The target is an RNA polymerase sigma-70 region 4 domain-containing protein from Streptomyces.

Target sequence: MATQDDVKKIRKDYDEALAGAEVARAKALAQAADQMPQKDIIEATGYSRETVRRIIIEGRKLLATEG

Starting antibody Fv, numbered sequentially along each chain: VH: QVQLVQSGAEVKKPGSSVKVSCKASGGSISNSAIGWVRQAPGQGLEWVGSVIVKSGTTNYARKFQGRVTITADKSSNIAYMELTSLRFEDTAVYYCARAPEPFGGALAPLSASALDVWGQGTTVTVSS VL: QSALTQPPSASGSPGQSVTISCTGTYNDVGKLVQVSWYQQHAGKVPKLMIFESSLGPSGVPDRFSGSKSGNTASLTVSGLQAEDEADYYCSSFDFLQFSVVFGGGTKLTVL

In silico complex, binder last:
């Protein structure tokens, strides 16, 4: 039988996995932006131009923090 | 550009079953999840369930567990939803919709959280 | 009751901004996950406006914006136009049900 602690752990594991995937996507799109025009990224992702712009900015911040 | 075209309206008796098809054109659904959402007359949207097309992995709303089967056929580019033991309250428009790039592993249940292409809907009427 | 609570209606005048809320109930954390917003005009199919709380799909104007803080997500429609009159639904993943859930919907009226 699942407990409240089991649910908390499931939620925490999902939150961490999602945050990791978001970080990975942001870094990947920022690196792609060094290799291709933004319009190609918009076409490939299906995201709006504003969404792509924001993700690239965040990805560049994340990459700079690691350096 | 992917488009989803659903099978036609159905009139069914209580206790029977319905199977709704959802055919994709303009692109493959093999790298997608297909979600199913229904809307009873004058009501809001209600989640039914989903399938990750590549793996066949499903996630069903608890309310429908045991009565719904969601499948996908990669080769024909068609997804299906079958609902059994129909009741009057199952009268609704049933939509299929696509979510690209599904999650794997422990995140698989989240794969249909963002439905970016919707079918036209299939009206299912349960009447005696 | 419902896992996601939306006000049943909202309204604004052309050119103004309107914010629609979506609030979840969660025992210990109260955090919405994978929030999407859908627009549905009368007699039409739903359209994805926002995903992952704040991201926009291609073809949706930037005047539709989304945010999330804890267990409350918000859709803001700025520069309100007549064609924005529609029903709006939020969705989130619910860890108690292990499935997607929808809010009850908000009817937006443009005055």
């Amino acid at each position: 039988m699942a407990t409240q602690d089991d649910v908390k752990k499931i939620r925490k594991d999902y939150d961490e996995a999602l945050a990791g995937a978001e970080v990975a996507r942001a870094k990947a799109l920022a690196q792609a932006a060094d290799q291709m025009p933004q319009k190609d990224i918009i076409e490939a992702t299906g995201y709006s131009r504003e969404t792509v712009r924001r993700i690239i900015i965040e990805g560049r911040k994340l990459l700079a923090t690691e350096g | 550009q992917v488009q989803l075209v659903q099978s036609g309206a159905e009139v069914k008796k209580p206790g029977s079953s319905v199977k709704v098809s959802c055919k994709a054109s303009g692109g493959s659904i093999s790298n997608s999840a297909i979600g199913w959402v229904r809307q009873a007359p004058g009501q809001g949207l209600e989640w039914v369930g989903s399938v990750i097309v590549k793996s066949g992995t499903t996630n069903y709303a608890r309310k429908f567990q045991g009565r719904v089967t969601i499948t996908a056929d990669k080769s024909s580019n068609i997804a299906y939803m079958e609902l059994t033991s129909l009741r009057f309250e199952d009268t609704a428009v049933y939509y299929c919709a696509r979510a690209p790039e599904p999650f794997g592993g422990a995140l698989a249940p989240l794969s249909a959280s963002a439905l970016d292409v919707w079918g036209q809907g299939t009206t299912v009427t349960v009447s005696s | 009751q419902s896992a996601l609570t939306q006000p049943p209606s909202a309204s604004g005048s052309p050119g103004q901004s309107v914010t629609i809320s979506c609030t979840g109930t969660y025992n210990d954390v109260g955090k919405l996950v994978q929030v999407s917003w859908y627009q549905q005009h009368a007699g039409k199919v739903p359209k994805l406006m926002i995903f992952e709380s704040s991201l926009g799909p291609s073809g949706v104007p930037d005047r539709f914006s989304g945010s999330k803080s804890g267990n409350t997500a918000s859709l803001t429609v700025s520069g309100l136009q007549a064609e924005d009159e529609a029903d709006y639904y939020c969705s989130s993943f619910d860890f108690l049900q292990f499935s997607v859930v929808f809010g009850g919907g908000t009817k937006l009226t443009v005055l």

All structures and binding outcomes here are computational estimates, and none has been measured.

What happens with heavy-chain L107R and L110V plus light-chain P57A? Predicted affinity decreases sharply, and no reliable pose emerges. Both CDR-H3 leucines originally pack against target Y14 and L18, while the CDR-L2 proline grazes the target's G46–S48 loop. A charged arginine may suit that hydrophobic patch poorly, though any of the edits could be responsible. The starting antibody remains the working design.

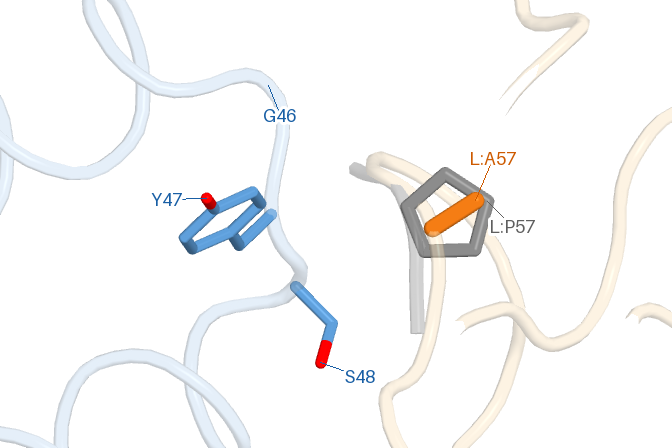
Light-chain P57A beside target G46, Y47 and S48, with the old side chain gray, the new one orange and target residues blue. Dashes in these pictures mark polar contacts in a single prediction; the text goes by what most predictions agree on, which may be fewer bonds.

How do heavy-chain F103Y and light-chain F95W fare? The pair underperforms in silico and is dropped. In CDR-H3, F103 rests on target L18, whereas tyrosine finds no lasting contact. In CDR-L3, tryptophan keeps target R11 and Y14 but loses I10, suggesting that a larger ring fits this site less well.

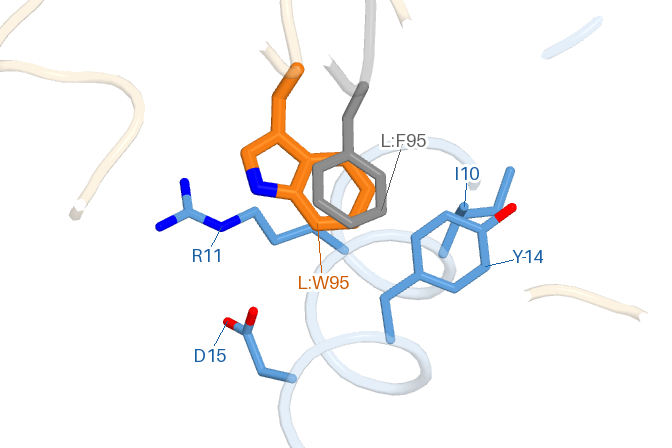
Light-chain F95W with target I10, R11, Y14 and D15.

What about heavy-chain A108F with light-chain G56T? Computed binding goes up, and both edits enter the working design. Threonine keeps glycine's backbone hydrogen bonds to target S48 and T51 and adds bonds to both through its hydroxyl, a natural partner for these small polar residues. Heavy-chain F108 gains a backbone bond to target Y14 as heavy-chain A106 loses one. Neighboring contacts also shift, so neither edit earns sole credit.

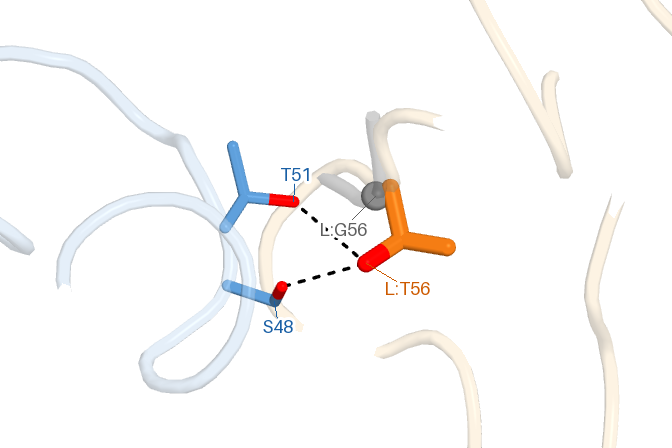
Light-chain G56T with target S48 and T51.

Where does a step combining heavy-chain P109G with light-chain K31S and Q34F lead? It is expected to hurt badly and is discarded. Beforehand, P109 brushes target Y14, K31 makes a backbone hydrogen bond to target R11, and Q34 lies against target L18. The variant cannot be placed confidently; a looser CDR-H3 or crowding by the new ring might explain why.

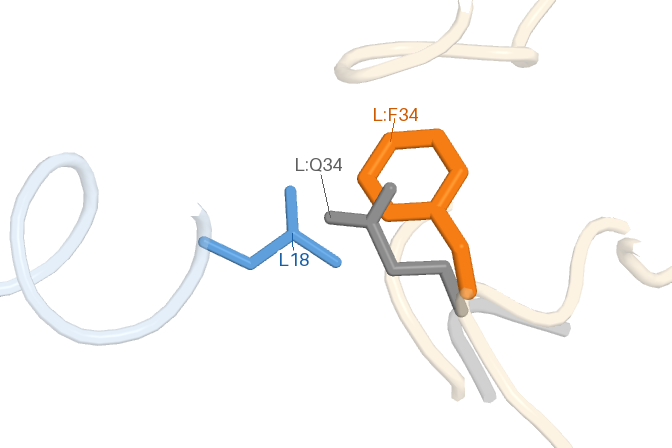
Light-chain Q34F beside target L18.

What follows from heavy-chain F103L and light-chain D28T? Computed binding drops steeply, with no dependable pose, so neither is kept. In the working design, F103 packs against target A21 and R25, and D28 in CDR-L1 forms a salt bridge with target K8. Leucine offers less surface, and neutral threonine cannot replace that charge pairing.

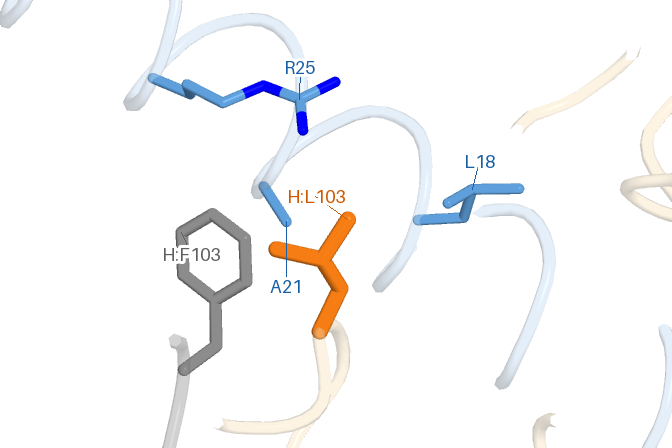
Heavy-chain F103L, overlaid on the earlier pose, with target L18, A21 and R25.

How does the antibody respond to light-chain L32F and P57A? It underperforms severely in silico, leaving the working design unchanged. L32 only skims target R11, and P57 only skims the target loop. Such faint contacts do not explain why the pose becomes uncertain, though proline may help shape CDR-L2.

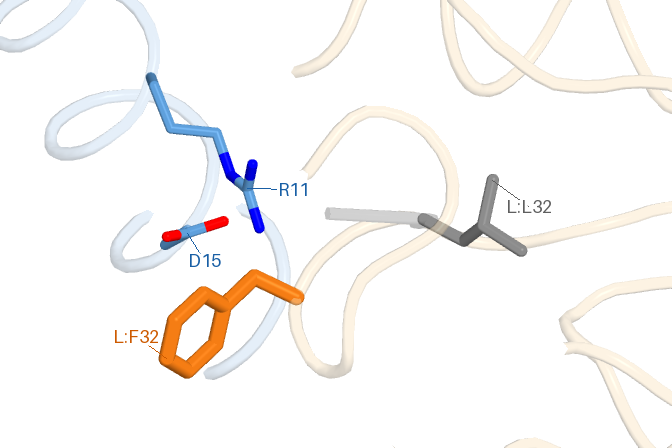
Light-chain L32F, overlaid on the earlier pose, with target R11 and D15.

What do light-chain L55V and S58Q do? Predicted affinity falls a long way, and the pair is set aside without a trustworthy pose. L55 normally packs on target T51, which the shorter valine may struggle to reach. S58 bonds to target G46 backbone to backbone, something glutamine could in principle preserve.

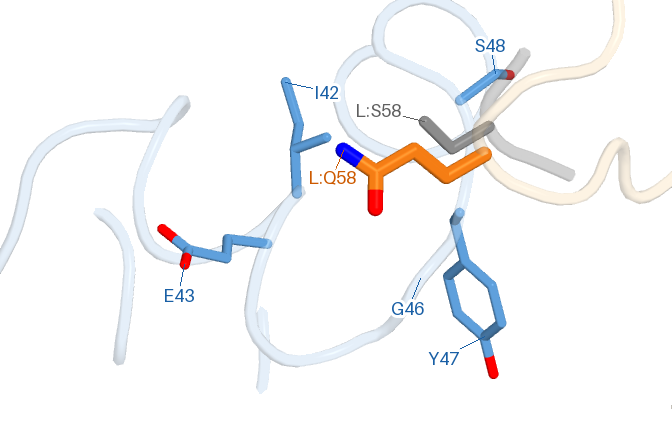
Light-chain S58Q with target I42, E43, G46, Y47 and S48.

What comes of heavy-chain L107P with light-chain S58Y? This step is expected to help, and both edits carry forward. Tyrosine retains the backbone bond to target G46 and adds packing on I42 and G46, plausibly because its ring covers surface that serine cannot. Proline trades leucine's contact with target L18 for Y14 while keeping A17. Elsewhere, light-chain V33 settles against target R11 and Y14, and heavy-chain F108 loses its backbone bond.

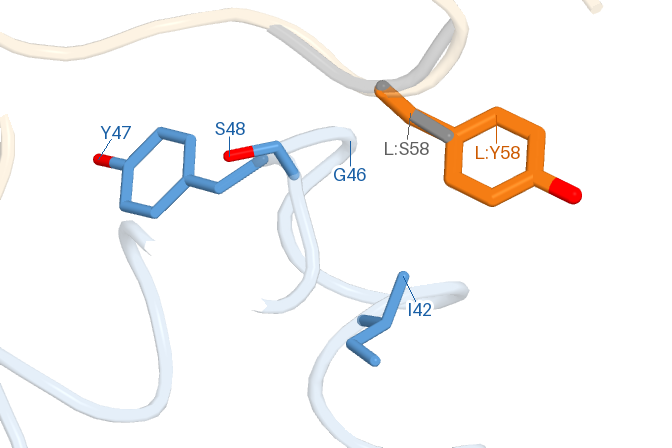
Light-chain S58Y with target I42, G46, Y47 and S48.

How do heavy-chain P107V and S111A compare? Predicted affinity decreases, so both are dropped. Proline sits against target Y14 and A17, but valine merely grazes Y14. Alanine adds only a faint touch on Y14 where serine had no steady contact. Heavy-chain F103 also shifts from target A21 and E22 to A24, hinting that proline helps position CDR-H3.

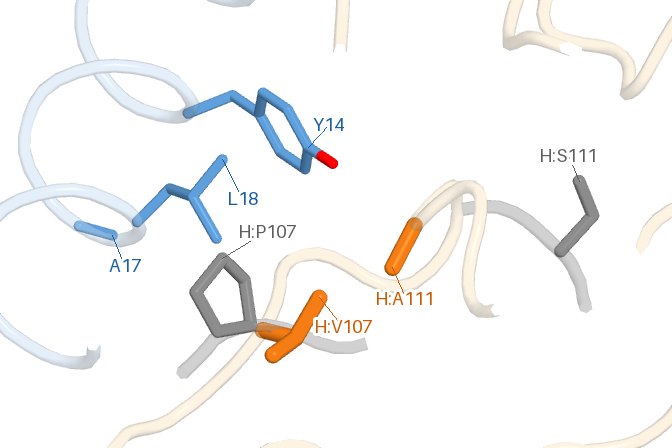
Heavy-chain P107V and S111A with target Y14, A17 and L18.

What is the effect of light-chain Q34L and Y58F? Computed binding goes down, and the working design stands. Leucine still packs on target L18, and phenylalanine reproduces tyrosine's contacts with target I42 and G46, so the edited sites offer little explanation. Farther off, heavy-chain F103 loses target A21 and E22, while heavy-chain L110 gains L18.

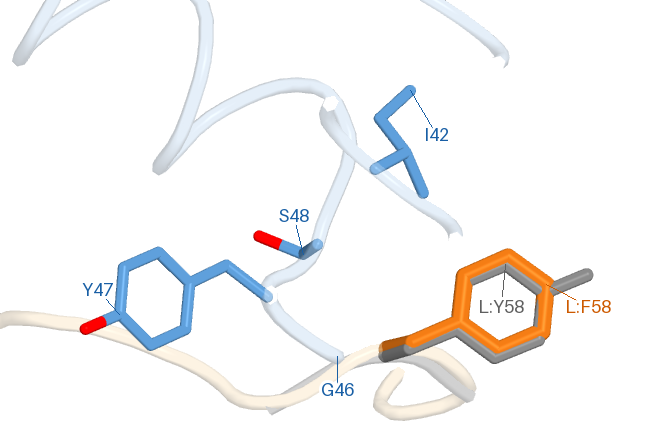
Light-chain Y58F with target I42, G46, Y47 and S48.

What if the step is light-chain S54E with L55R? The variant underperforms by a wide margin in silico, yields no convincing pose and is discarded. Light-chain S54 hydrogen-bonds to target R54, and L55 rests on target T51. Glutamate might seem a good partner for target R54, but the accompanying arginine puts a long, positive side chain near that same residue.

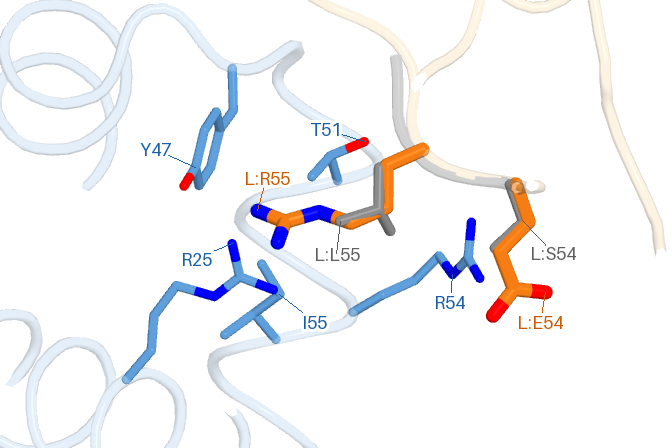
Light-chain L55R and S54E, overlaid on the earlier pose, with target R25, Y47, T51, R54 and I55.

Where do heavy-chain S113G and light-chain V29W and V33Q take the design? Predicted affinity increases, and all three join the working design. Glutamine keeps valine's packing on target Y14 and exchanges R11 packing for a hydrogen bond to D15, so its amide seems suited to this partly acidic surface. Tryptophan stays on target V7 and K8 but loses valine's backbone bond to R11. Heavy-chain position 113 has no steady contact either way, and the edits' separate contributions are unknown.

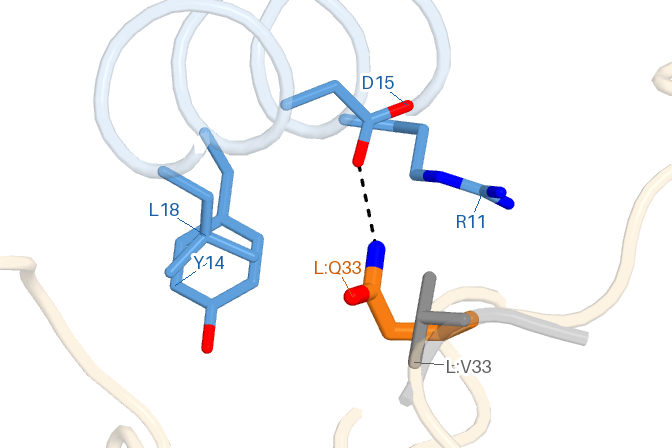
Light-chain V33Q with target R11, Y14, D15 and L18.

How do light-chain E52Q, Y58W and F95G turn out? Together they are expected to hurt greatly, and none is retained. No pose is well supported. Glutamine removes a like-charge encounter with target E22 but also forfeits the salt bridge to R25. Glycine strips away the ring lying on target I10, R11 and Y14, while tryptophan enlarges the one on I42 and G46.

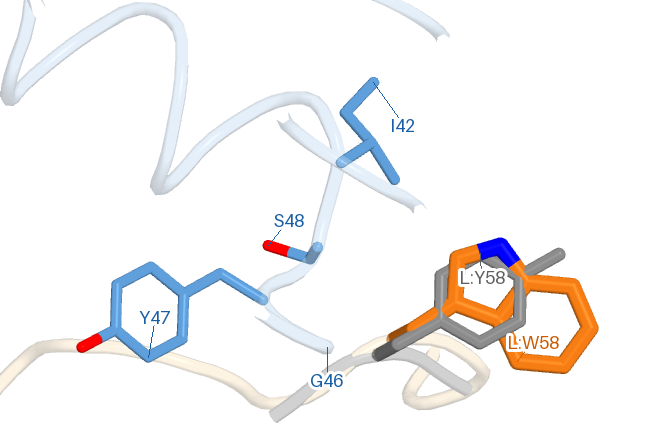
Light-chain Y58W with target I42, G46, Y47 and S48.

What results from heavy-chain G104F and S111D with light-chain W29Y? Computed binding stays about level, so the working design is unchanged. Tyrosine covers target V7 and K8 as tryptophan does. Phenylalanine packs on target A24 and R25 where glycine only brushed A21, and aspartate loses serine's slight touch on Y14. Added packing brings no net predicted gain here.

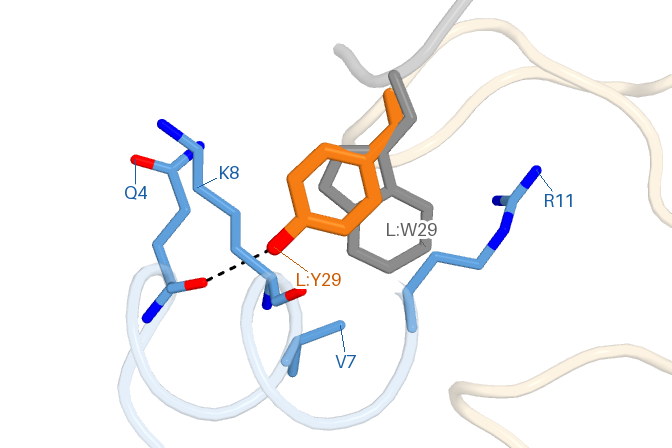
Light-chain W29Y with target Q4, V7, K8 and R11.

What about heavy-chain F108H paired with light-chain F95Y? Predicted affinity decreases greatly, and the pair is dropped. Histidine loses phenylalanine's faint contact with target Y14. Tyrosine keeps target R11 and Y14 and gains a hydrogen bond to D15 but, like tryptophan earlier, gives up I10. Light-chain Q33 also leaves target Y14. The new bond may be poor compensation for lost hydrophobic packing.

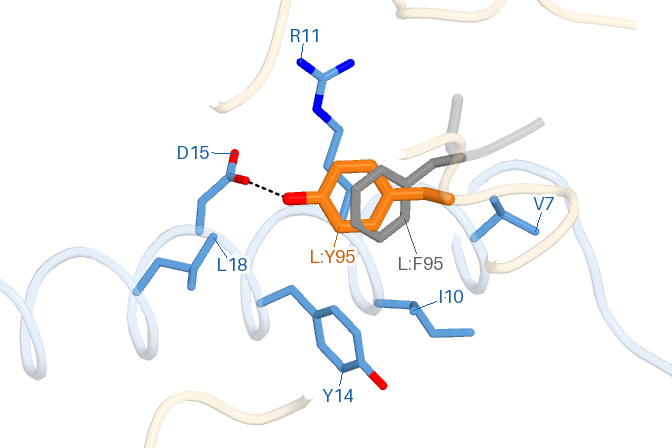
Light-chain F95Y with target V7, I10, R11, Y14, D15 and L18.

How do heavy-chain F103L and P107M fare alongside light-chain Y58W? The combination underperforms in silico and is not kept. Leucine contacts target A21 instead of R25, methionine loses A17 and scarcely reaches Y14, and tryptophan holds G46 but loses I42. Heavy-chain F108 gains packing on target I10 and Y14, apparently too little to compensate.

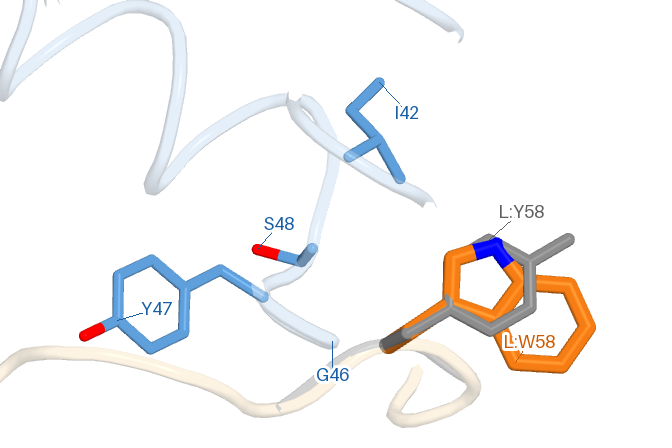
Light-chain Y58W beside target I42, G46, Y47 and S48.

What happens with light-chain L55H and P57E? Computed binding goes far down, so neither carries forward. Histidine keeps target T51 and adds I55, while glutamate skims the target loop just as proline does. These contacts do not account for the result; altered CDR-L2 shape or poorly accommodated polar groups might.

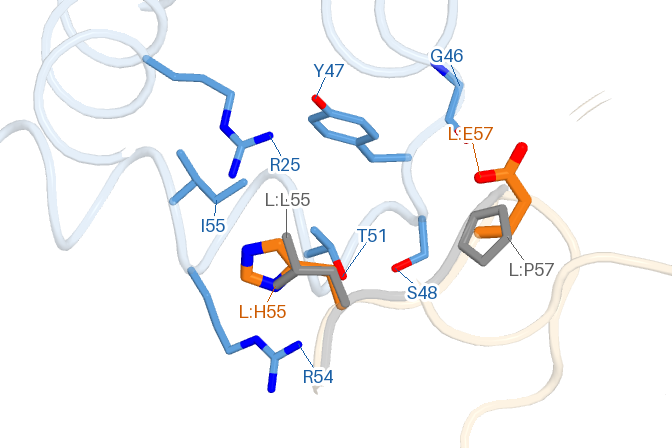
Light-chain L55H and P57E with target R25, G46, Y47, S48, T51, R54 and I55.

What do light-chain S54R, P57D and F95S bring? They are expected to hurt heavily and are discarded, with no credible pose. Arginine replaces a serine whose backbone bonds to target R54, risking charge repulsion. Aspartate removes the proline beside the target loop, and serine cannot cover target I10, R11 and Y14 as phenylalanine does.

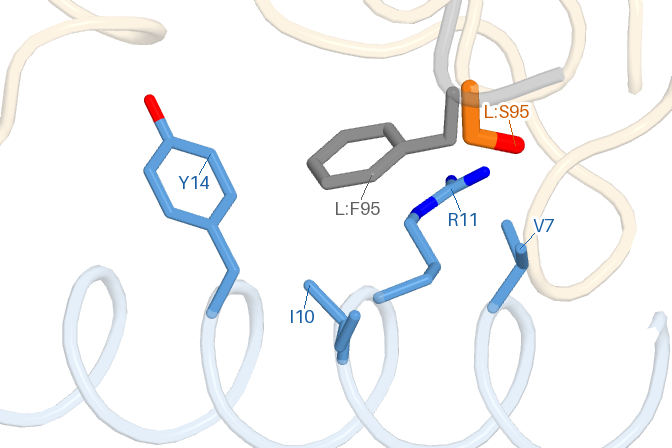
Light-chain F95S, overlaid on the earlier pose, with target V7, I10, R11 and Y14.

The best design overall carries heavy-chain L107P, A108F and S113G with light-chain V29W, V33Q, G56T and S58Y. Its predicted binding is far better than the starting antibody's, with moderate confidence in the modelled interface.

Final sequence: VH: QVQLVQSGAEVKKPGSSVKVSCKASGGSISNSAIGWVRQAPGQGLEWVGSVIVKSGTTNYARKFQGRVTITADKSSNIAYMELTSLRFEDTAVYYCARAPEPFGGAPFPLSAGALDVWGQGTTVTVSS VL: QSALTQPPSASGSPGQSVTISCTGTYNDWGKLQQVSWYQQHAGKVPKLMIFESSLTPYGVPDRFSGSKSGNTASLTVSGLQAEDEADYYCSSFDFLQFSVVFGGGTKLTVL

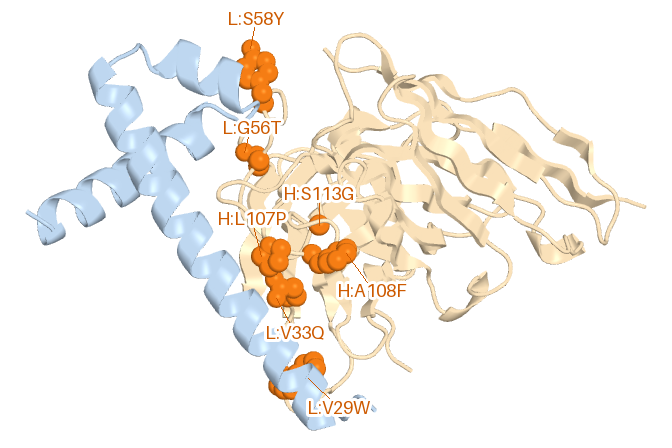
The final complex, with the target pale blue, the binder pale orange and side chains that differ from the start shown as orange spheres.

On the target's V7–R25 helical face, the predictions favor well-fitted rings with a few polar partners. Light-chain F95 covers target I10, R11 and Y14, and light-chain tryptophan or tyrosine at 29 covers V7 and K8. Heavy-chain P107 rests on target Y14 and A17, and heavy-chain F103 on R25. Light-chain Q33 and Q34 supply amides for target D15 and E22, while light-chain E52 pairs with R25.

Around the target's G46–S48 loop, the predictions favor an intact CDR-L2 backbone. Its side chains include a hydroxyl at light-chain 56 for target S48 and T51, tyrosine at 58 for target I42 and G46, leucine at 55 for target T51, and a small serine at 54 beside target R54.

The predictions argue against replacing light-chain L55, P57 or F95, or putting charged side chains at light-chain 54. Because every edit comes with others, these are patterns across variants rather than isolated effects, and an extra contact alone does not ensure better predicted binding.